# A minibinder interface with Clostridium Csm2

The target was Csm2, a CRISPR system Cms protein from Clostridium: MYNNNRCYDNKKKYNDTKPENRKQTNDNSEKYFRNIILRVTSLTEEYDNYIDECKKYAKYLRNEKLTTSQIRKIYSDIMNAETAIELKKLRPRLAYIIGKNENNRAKYAIRSLINILDKGIEMLNVNDNDNKEEIKSLKEFMETIVAYRKYYGDDK

The starting design was a 63-residue minibinder: NIILELIDGFKNPELRQFAESAFESLQKAPGLSPREKQRLMLRVIVRVDFAEEDEEEEEEEDQ

Computed backbone of the complex, before any changes:
């Protein structure tokens, strides 16, 4: 089916749209992913819905102008951390990224993604004997979002 | 299948062939569930994508 590929001719300077719609969409994704981000590796019956929600969220991030370069930088920070304490030490850097990008056109996307990650990091069990699946789940989430962001394309 | 669409989109034929070979190997792996196969393939896709972007940047700078 090729119908989804026909939208790029409809670009308009028309986006002084309601901030409430952006906030409500963001809140729904944040609530959903807060519940699931540390248990992705144990999903069974919920997995297909989780993938569908990841697709929708990656499309939201693209529509809010998050570039592949911007998401790659956040991805690298997450993947380079190997322990819960290393991840928790990223929280100040993630907050800095939000503040640094306050005037960026992708500010809503950056804030949304970082809020999900920060909440996941906050909830991590600090005992490394008990958190291996939680860390894998967080990293799998990040990989899935990057892959589907690329699928929807458009911006660098 | 979105994985195959992503693989077909790689511009570098060597990287595309690597991703294709990884896909075939994972499909044949007897100890992996379909979900584990998908998870590992998404990791391959992201890493190949980054490698392709890095090679394009290097070629432009070497000119």
């Amino acid at each position: 089916m090729y119908n989804n590929n026909r939208c790029y001719d409809n670009k308009k300077k028309y986006n002084d749209t309601k901030p409430e719609n952006r906030k409500q969409t963001n809140d729904n994704s944040e609530k959903y992913f807060r519940n699931i981000i540390l248990r992705v590796t144990s999903l069974t019956e919920e997995y297909d819905n989780y993938i569908d929600e990841c697709k929708k969220y990656a499309k939201y991030l693209r529509n809010e102008k998050l570039t592949t370069s911007q998401i790659r930088k956040i991805y690298s920070d997450i993947m380079n951390a190997e322990t819960a304490i290393e991840l928790k030490k990223l929280r100040p850097r993630l907050a800095y990224i939000i503040g640094k990008n306050e005037n960026n056109r992708a500010k809503y996307a950056i804030r949304s993604l970082i809020n999900i990650l920060d909440k996941g990091i906050e909830m991590l069990n600090v005992n490394d004997n008990d958190n291996k699946e939680e860390i894998k789940s967080l990293k799998e989430f990040m990989e899935t979002i990057v892959a589907y962001r690329k699928y929807y394309g458009d911006d660098k | 299948n979105i994985i195959l669409e992503l693989i077909d989109g790689f511009k570098n034929p060597e990287l595309r062939q690597f991703a294709e070979s990884a896909f075939e190997s994972l499909q044949k792996a007897p100890g992996l569930s379909p979900r584990e196969k998908q998870r590992l393939m998404l990791r391959v896709i992201v890493r190949v994508d980054f490698a392709e972007e890095d090679e394009e940047e290097e070629e432009e700078e070497d000119q």

## The site

The binder met a largely helical surface with two of its own helices. From helix 1, Ile2, Glu5 and Leu6 lay against the region of target Tyr148 and Tyr151. Helix 3 began its contacts with Arg35, Arg39 and Arg43, which faced a stretch running from target Val40 and Leu43 to the acidic Glu140 and Glu143. Farther along, binder Val46 and Phe50 covered target Tyr75 and Val146, and acidic side chains paired with target Arg72 and Lys150.

All structures and binding effects described here were computed, and none has been checked by experiment. Each trial introduced mutations into the best binder so far, called the reference, and was compared with it.

## Helix 1 and the middle of helix 3

Trial 1 was Glu5Met/Leu6Phe/Arg43Lys. Glu5 had hydrogen-bonded to target Tyr151, Leu6 had rested against the same ring, and Arg43 had formed a salt bridge with target Glu143. The variant ranked lower, and the starting design remained the reference. No reliable bound structure emerged, so the lost polar group, the bulkier ring and the shorter basic side chain could not be judged separately.

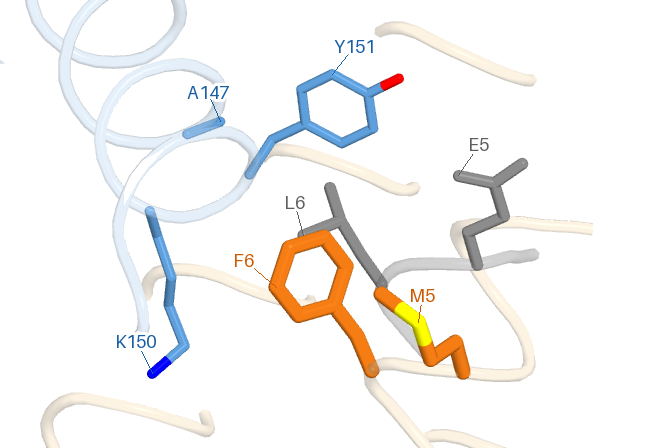
Leu6Phe and Glu5Met near target Ala147, Lys150 and Tyr151, with old side chains in gray, new ones in orange and target residues in blue. Throughout, dashed lines are the polar contacts of just the one model drawn; the text follows the consensus of the predictions, so the two can differ.

Trial 2, Leu6Trp/Phe50Ile, altered the leucine on target Tyr151 and the phenylalanine lying against target Arg72, Tyr75 and Val146. It was inferior by the score and was discarded. Its placement was also uncertain. Tryptophan may have been too large for the first position, or isoleucine a poor substitute for a flat ring at the second.

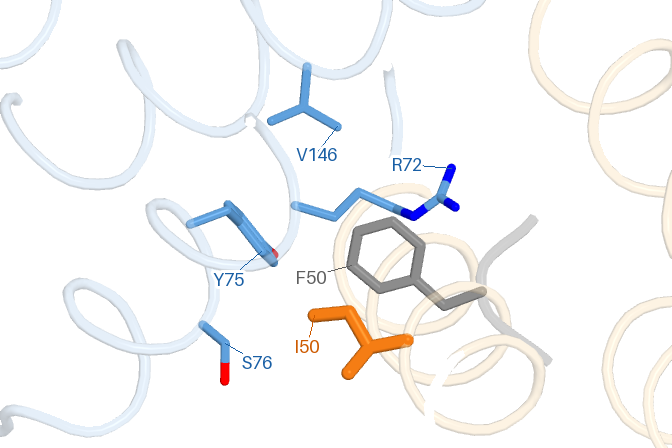
Phe50Ile beside target Arg72, Tyr75, Ser76 and Val146.

In trial 3, Arg43Trp/Val46Glu/Glu53Val replaced the salt-bridge partners of target Glu143 and Arg72, along with the valine touching target Tyr75, Val146 and Ala147. The combination was predicted to be harmful and was dropped. No dependable pose was found, but one plausible cost was placing a carboxylate against a nonpolar patch, where it would lose water without gaining a partner.

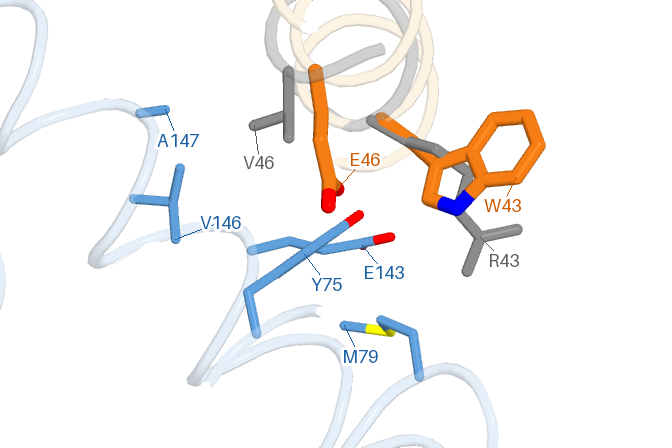
Val46Glu and Arg43Trp, with the variant overlaid on the reference pose, near target Tyr75, Met79, Glu143, Val146 and Ala147.

Trial 4 was Arg35Tyr/Phe50His/Glu53Asn. Arg35 had donated hydrogen bonds to the backbone of target Val40 and Leu43, while Phe50 and Glu53 had both engaged target Arg72. Predicted binding was essentially unchanged, and the reference stayed. Because the variant could not be docked with confidence, the tie was weak evidence that these contacts were dispensable.

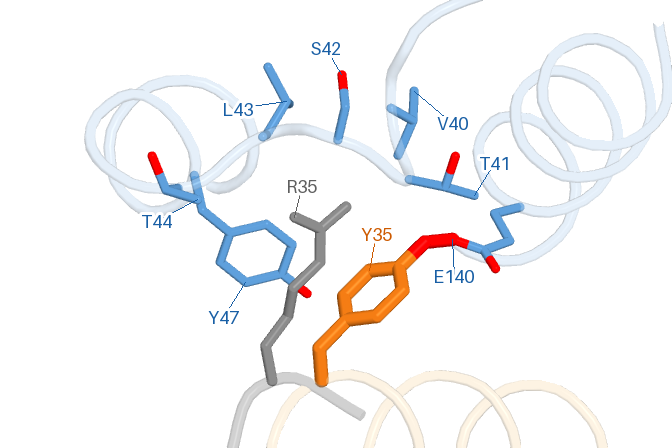
Arg35Tyr near target Val40, Thr41, Leu43, Tyr47 and Glu140.

## Around target Tyr47

Trial 5, Asn1Ser/Gln38Glu/Glu61Ala, involved two residues with no regular target contact and Gln38, which only grazed target Tyr47 and Ile51. The variant ranked higher and became the reference. Glu38 accepted a hydrogen bond from target Tyr47, while Ser1 and Ala61 stayed out of the interface. A carboxylate is a good acceptor for a phenolic hydroxyl, making this bond a plausible contributor, although it was not tested alone.

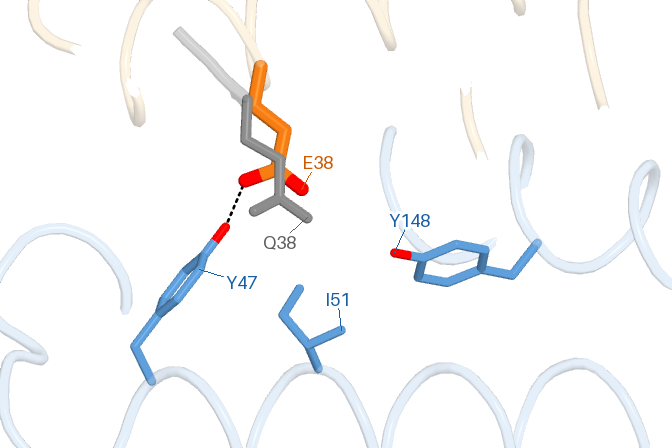
Gln38Glu beside target Tyr47, Ile51 and Tyr148.

Ile2Tyr/Ala29Met followed in trial 6. Ile2 had touched target Lys55, Tyr148 and Tyr151, whereas Ala29 sat in a loop outside the interface. Predicted binding improved, and both mutations were carried forward. Tyr2 lay against target Tyr47, Ile51 and Tyr148 and hydrogen-bonded to the first of these, while Met29 made no lasting contact.

Neighboring contacts shifted too. Binder Glu5 exchanged its hydrogen bond to target Tyr151 for one to Tyr148 and gained a salt bridge with Lys55. Binder Leu6 traded target Lys150 for Ala147, and binder Arg43 lost some packing on target Glu143. The tyrosine, offering both a ring and a hydroxyl, may have seated helix 1 more favorably.

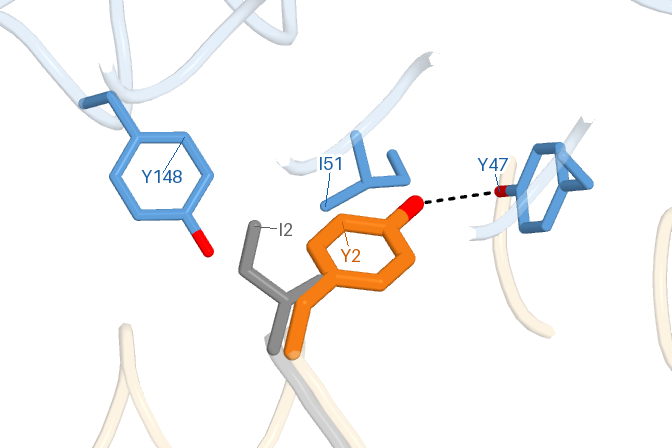
Ile2Tyr among target Tyr47, Ile51 and Tyr148, with the earlier binder overlaid on the variant's pose.

## Helix 3 and the binder's interior

Trial 7 was the single mutation Glu52Arg, which reversed the charge of a residue paired with target Lys150. It was superior by the score and became the reference. Arg52 itself had no persistent target contact. Instead, binder Glu53 took up a salt bridge with target Lys150, Val46 packed against target Ala147, and the backbone of Phe50 hydrogen-bonded to target Arg72. The benefit therefore seemed indirect, perhaps reflecting less repulsion within this very acidic stretch of the binder.

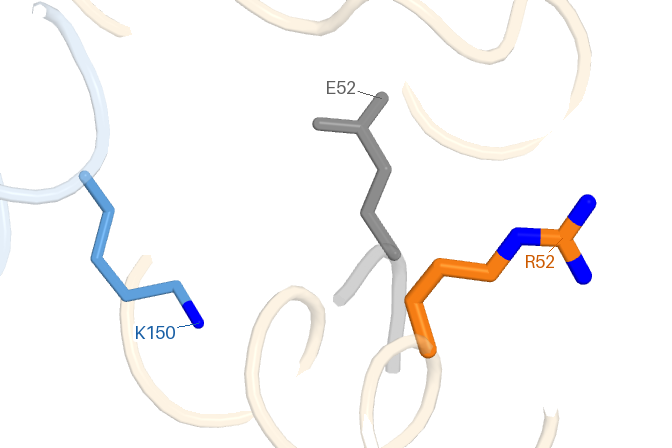
Glu52Arg near target Lys150.

Trial 8, Arg35Gln/Leu42Asp/Phe50Tyr, spanned much of helix 3. Besides its backbone hydrogen bonds, Arg35 now had a salt bridge with target Glu140. Leu42 lay on target Glu143 and Thr144, and Phe50 on target Arg72, Tyr75, Val146 and Lys150. The variant ranked far lower and was rejected. It had no trustworthy pose, but removing a positive charge and adding a negative one beside the target's glutamates was a likely liability. The effect of the added hydroxyl at position 50 was unresolved.

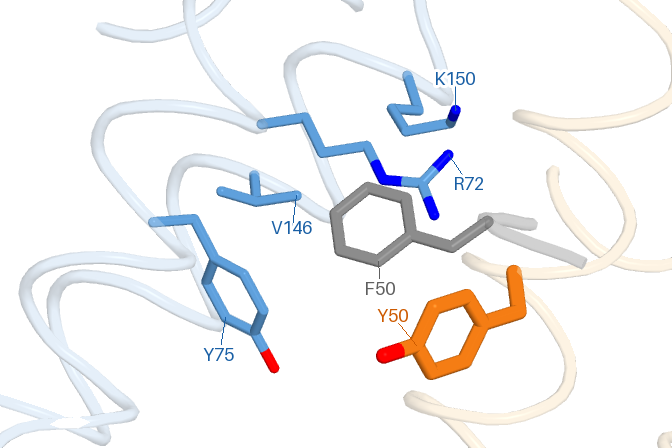
Phe50Tyr, with the variant overlaid on the reference pose, near target Arg72, Tyr75, Val146 and Lys150.

In trial 9, Phe23Tyr/Met41Ile changed residues in helices 2 and 3 that had no regular contact with the target. Predicted binding was reduced, so neither mutation was kept. The new side chains also stayed clear of the target, yet the interface changed. Binder Phe10 and Leu15 met target Lys150, Glu5 lost its contacts with target Tyr148 and Tyr151, and Arg35 lost its bridge to target Glu140. Altered packing within the binder may have displaced its contact helices.

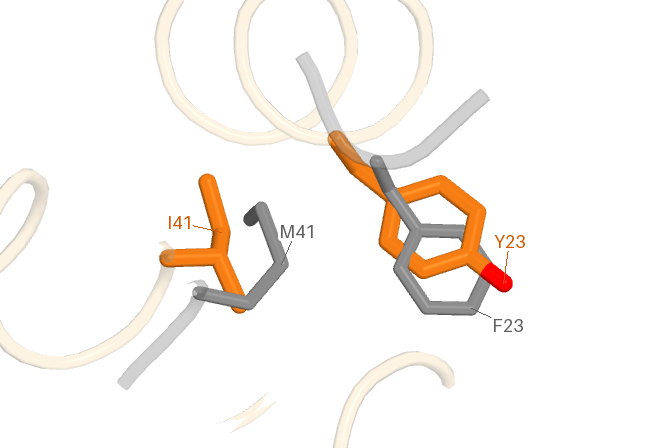
Phe23Tyr and Met41Ile, with no target residue close enough to be drawn.

Trial 10 was Arg39Tyr/Glu58Ala. Arg39 had formed a salt bridge with target Glu140, and Glu58 had no steady partner on the target. The pair was predicted to be harmless but offered no gain, and the reference was retained. Tyr39 packed against target Glu140 and Glu143, while binder Arg35 also lost its bridge to Glu140. The ring's packing may have compensated for the missing charge pairs.

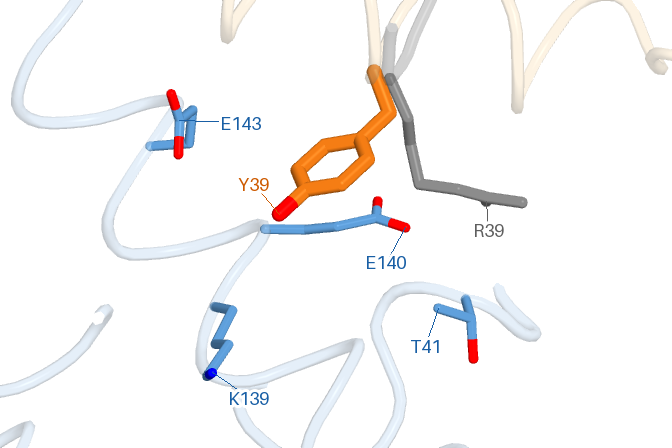
Arg39Tyr near target Thr41, Lys139, Glu140 and Glu143.

## Target Lys150 and the neighboring tyrosines

Trial 11, Asp8Gly/Asp49Ala/Arg52Glu, included a return to glutamate at position 52. Of the old residues, only Asp49 had consistently touched the target, at Lys150. The set was predicted to be helpful and became the reference. Ala49 still packed on target Lys150, binder Glu52 and Glu56 both formed salt bridges with it, and Gly8 remained outside the interface. Binder Glu53 reached target Thr68 and Glu60 paired with target Lys156, although the Val46 packing and Phe50 backbone bond gained in trial 7 disappeared.

Thus, glutamate at position 52 was compatible with a better design once Asp49 and Asp8 were gone. Trials 7 and 11 both suggested that the arrangement of acids around target Lys150 mattered more than any one salt bridge.

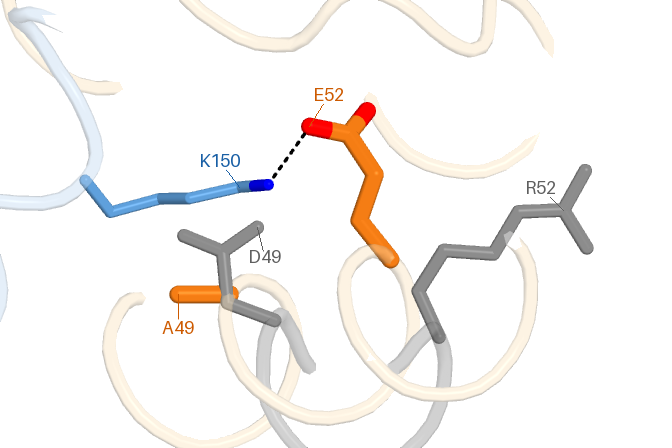
Asp49Ala and Arg52Glu beside target Lys150.

Trial 12 was Glu5Tyr/Leu6Ile/Glu38Gly. Glu5 had bonded to target Lys55 and Tyr148, Leu6 had nestled among target Ala147, Tyr148 and Tyr151, and Glu38 had hydrogen-bonded to target Tyr47. Predicted binding fell sharply, and the variant was discarded. Ile6 kept the leucine's neighbors, but Tyr5 retained only packing on target Tyr151, and Gly38 had no steady contact. The bridge from binder Glu60 to target Lys156 was also lost. New packing by binder Phe10 and Ile45 apparently could not offset the missing polar bonds, and glycine may have destabilized helix 3.

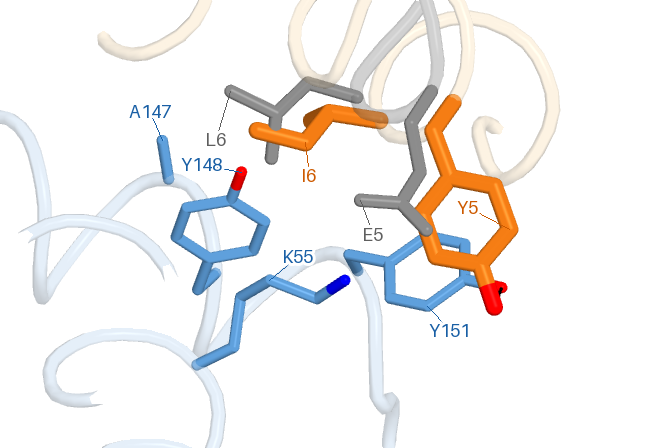
Leu6Ile and Glu5Tyr near target Lys55, Ala147, Tyr148 and Tyr151.

In trial 13, Phe50His/Glu56Lys changed the ring on target Arg72, Tyr75 and Val146, together with an acid paired with target Lys150. The variant ranked about level with the reference and was not adopted. His50 kept contact with target Arg72 and Tyr75 but not Val146, and Lys56 had no regular partner. As in trial 4, histidine appeared tolerable, possibly because it preserved a flat ring.

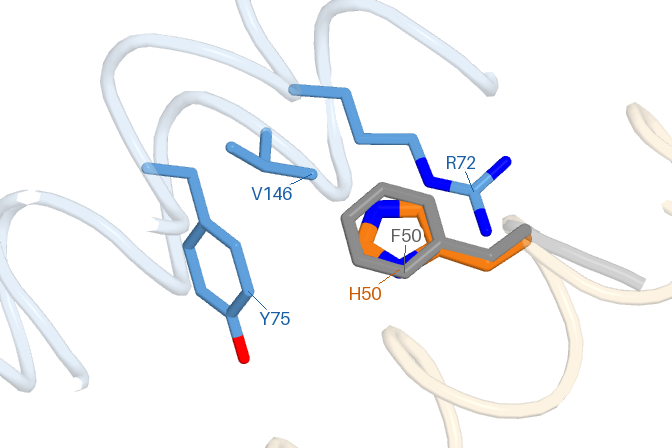
Phe50His beside target Arg72, Tyr75 and Val146.

## The packing faces of helices 1 and 3

Trial 14 was Tyr2Val/Gly9Ile/Leu42Ser. Tyr2 had engaged target Tyr47, Ile51 and Tyr148, Gly9 had just brushed target Tyr151, and Leu42 had covered target Glu143 and Thr144. The variant was markedly inferior by the score and was set aside. No convincing complex was obtained. The smaller residues at positions 2 and 42 probably gave up packing, while isoleucine may have crowded position 9.

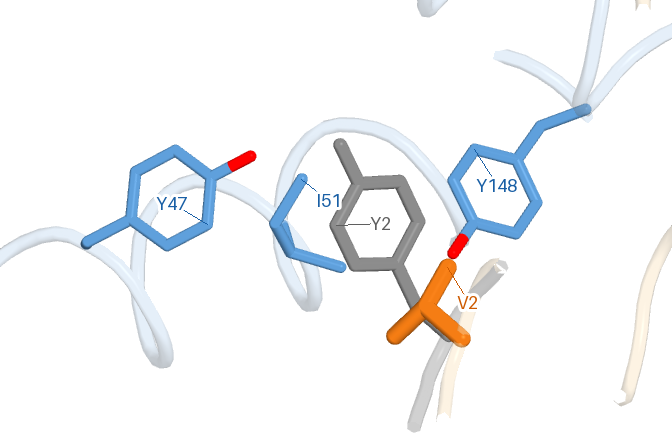
Tyr2Val near target Tyr47, Ile51 and Tyr148.

Trial 15, Tyr2Leu/Leu6Val/Phe50Ile, put smaller aliphatic residues at the positions facing target Tyr47, Tyr151 and Tyr75, respectively. It was predicted to be strongly harmful, leaving the reference in place. The binding mode was again uncertain. All three replacements were hydrophobic, which suggested that these surfaces needed particular sizes and shapes as well as nonpolar character.

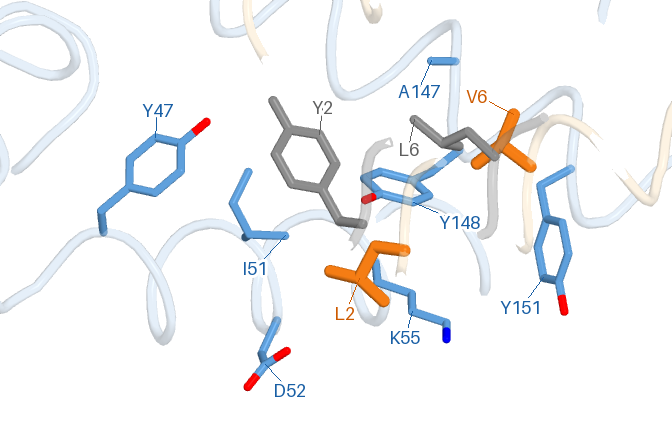
Tyr2Leu and Leu6Val near target Tyr47, Ile51, Lys55, Ala147, Tyr148 and Tyr151.

Trial 16 changed the same residues, with the same original contacts, through Tyr2Ile/Leu6Ile/Phe50Trp. It ranked much lower and was rejected. Ile2 touched only target Ile51, losing the hydrogen bond to Tyr47, and Ile6 no longer reached target Tyr151. Trp50 kept the phenylalanine's partners, although binder Glu53 lost target Thr68. The reduced contact along helix 1 offered the clearest explanation, but the larger ring could not be excluded.

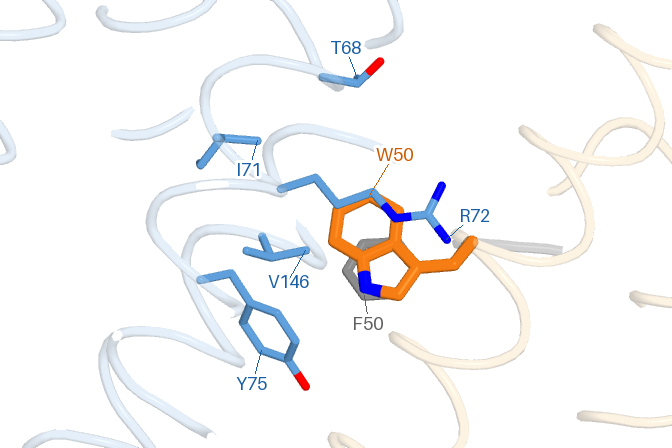
Phe50Trp among target Thr68, Ile71, Arg72, Tyr75 and Val146.

## Around target Thr68 and Ser69

Trial 17 was Pro34Arg/Glu53Val. Pro34 had no steady target contact, while Glu53 touched target Thr68 and formed a salt bridge with Lys150. Predicted binding improved, and the variant became the reference. Val53 packed against both of these target residues, and Arg34 only skimmed target Asp48. Binder Ile45 gained contact with target Ala147, as did Phe50 with target Thr68. However, binder Glu38 lost its hydrogen bond to target Tyr47, and Glu56 came close to the like-charged target Asp155.

Valine may have suited the threonine methyl group and the hydrocarbon stem of the lysine, which still had other acidic partners. Its presence in trial 3 showed why a combination's result cannot be assigned to each member.

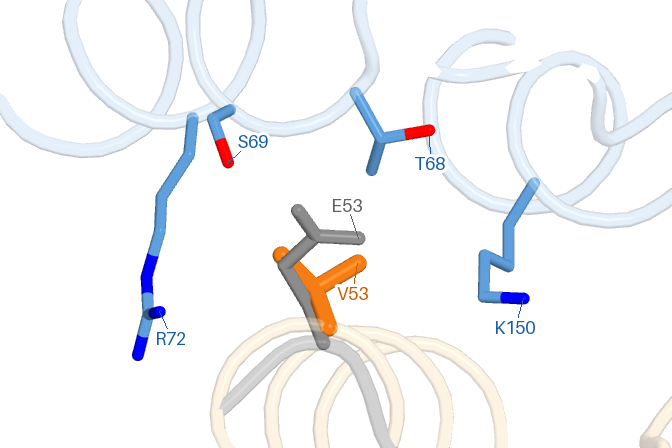
Glu53Val near target Thr68, Ser69, Arg72 and Lys150.

In trial 18, Phe10His/Glu57Leu replaced a loop residue in marginal contact with target Lys150 and a glutamate hydrogen-bonded to target Ser69. The variant was inferior by the score and was not kept. His10 had no regular target contact, and Leu57 merely grazed the serine. Leucine's inability to accept the hydrogen bond may have contributed, as may the loss of a hydrophobic residue from the binder's loop.

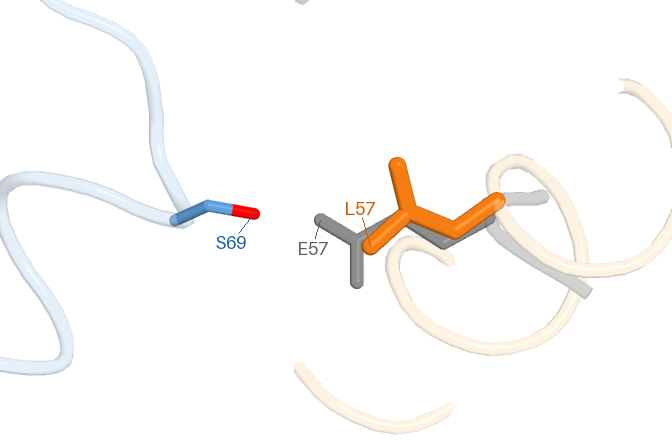
Glu57Leu beside target Ser69.

## What the target favored

The best design was that of trial 17, which ranked far above the start and had a confidently predicted interface: SYILELIGGFKNPELRQFAESAFESLQKMPGLSRREKERLMLRVIVRVAFAEVDEEEEEEADQ

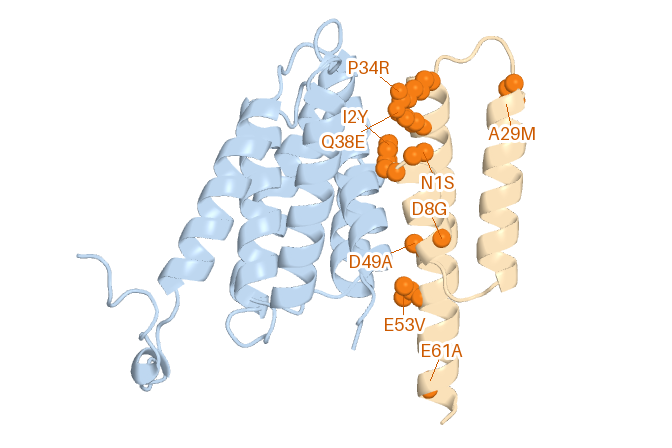
The complete final complex, with the target in pale blue, the binder in pale orange and side chains that differ from the start as orange spheres.

On helix 1, the predictions favored a tyrosine at position 2 to pack on and hydrogen-bond to target Tyr47, a glutamate at position 5 for target Lys55 and Tyr148, and a leucine at position 6 among target Ala147, Tyr148 and Tyr151.

On helix 3, they favored arginines at positions 35 and 43 toward target Glu140 and Glu143, with arginine or possibly tyrosine at position 39. Binder Leu42, Ile45, Val46 and Phe50 supplied nonpolar packing, and histidine appeared tolerable at position 50. Target Lys150 was best served by small nonpolar residues at positions 49 and 53, with acids nearby at 52 and 56. Binder Asp54 and Glu57 provided partners for target Arg72 and Ser69.

The predictions disfavored combinations that replaced Tyr2, Glu5 or Leu6, put acids or serine among the nonpolar contacts of helix 3, or altered Phe23 and Met41 away from the interface. Since nearly all mutations were tested in groups, these preferences were better supported as a pattern than at any single position.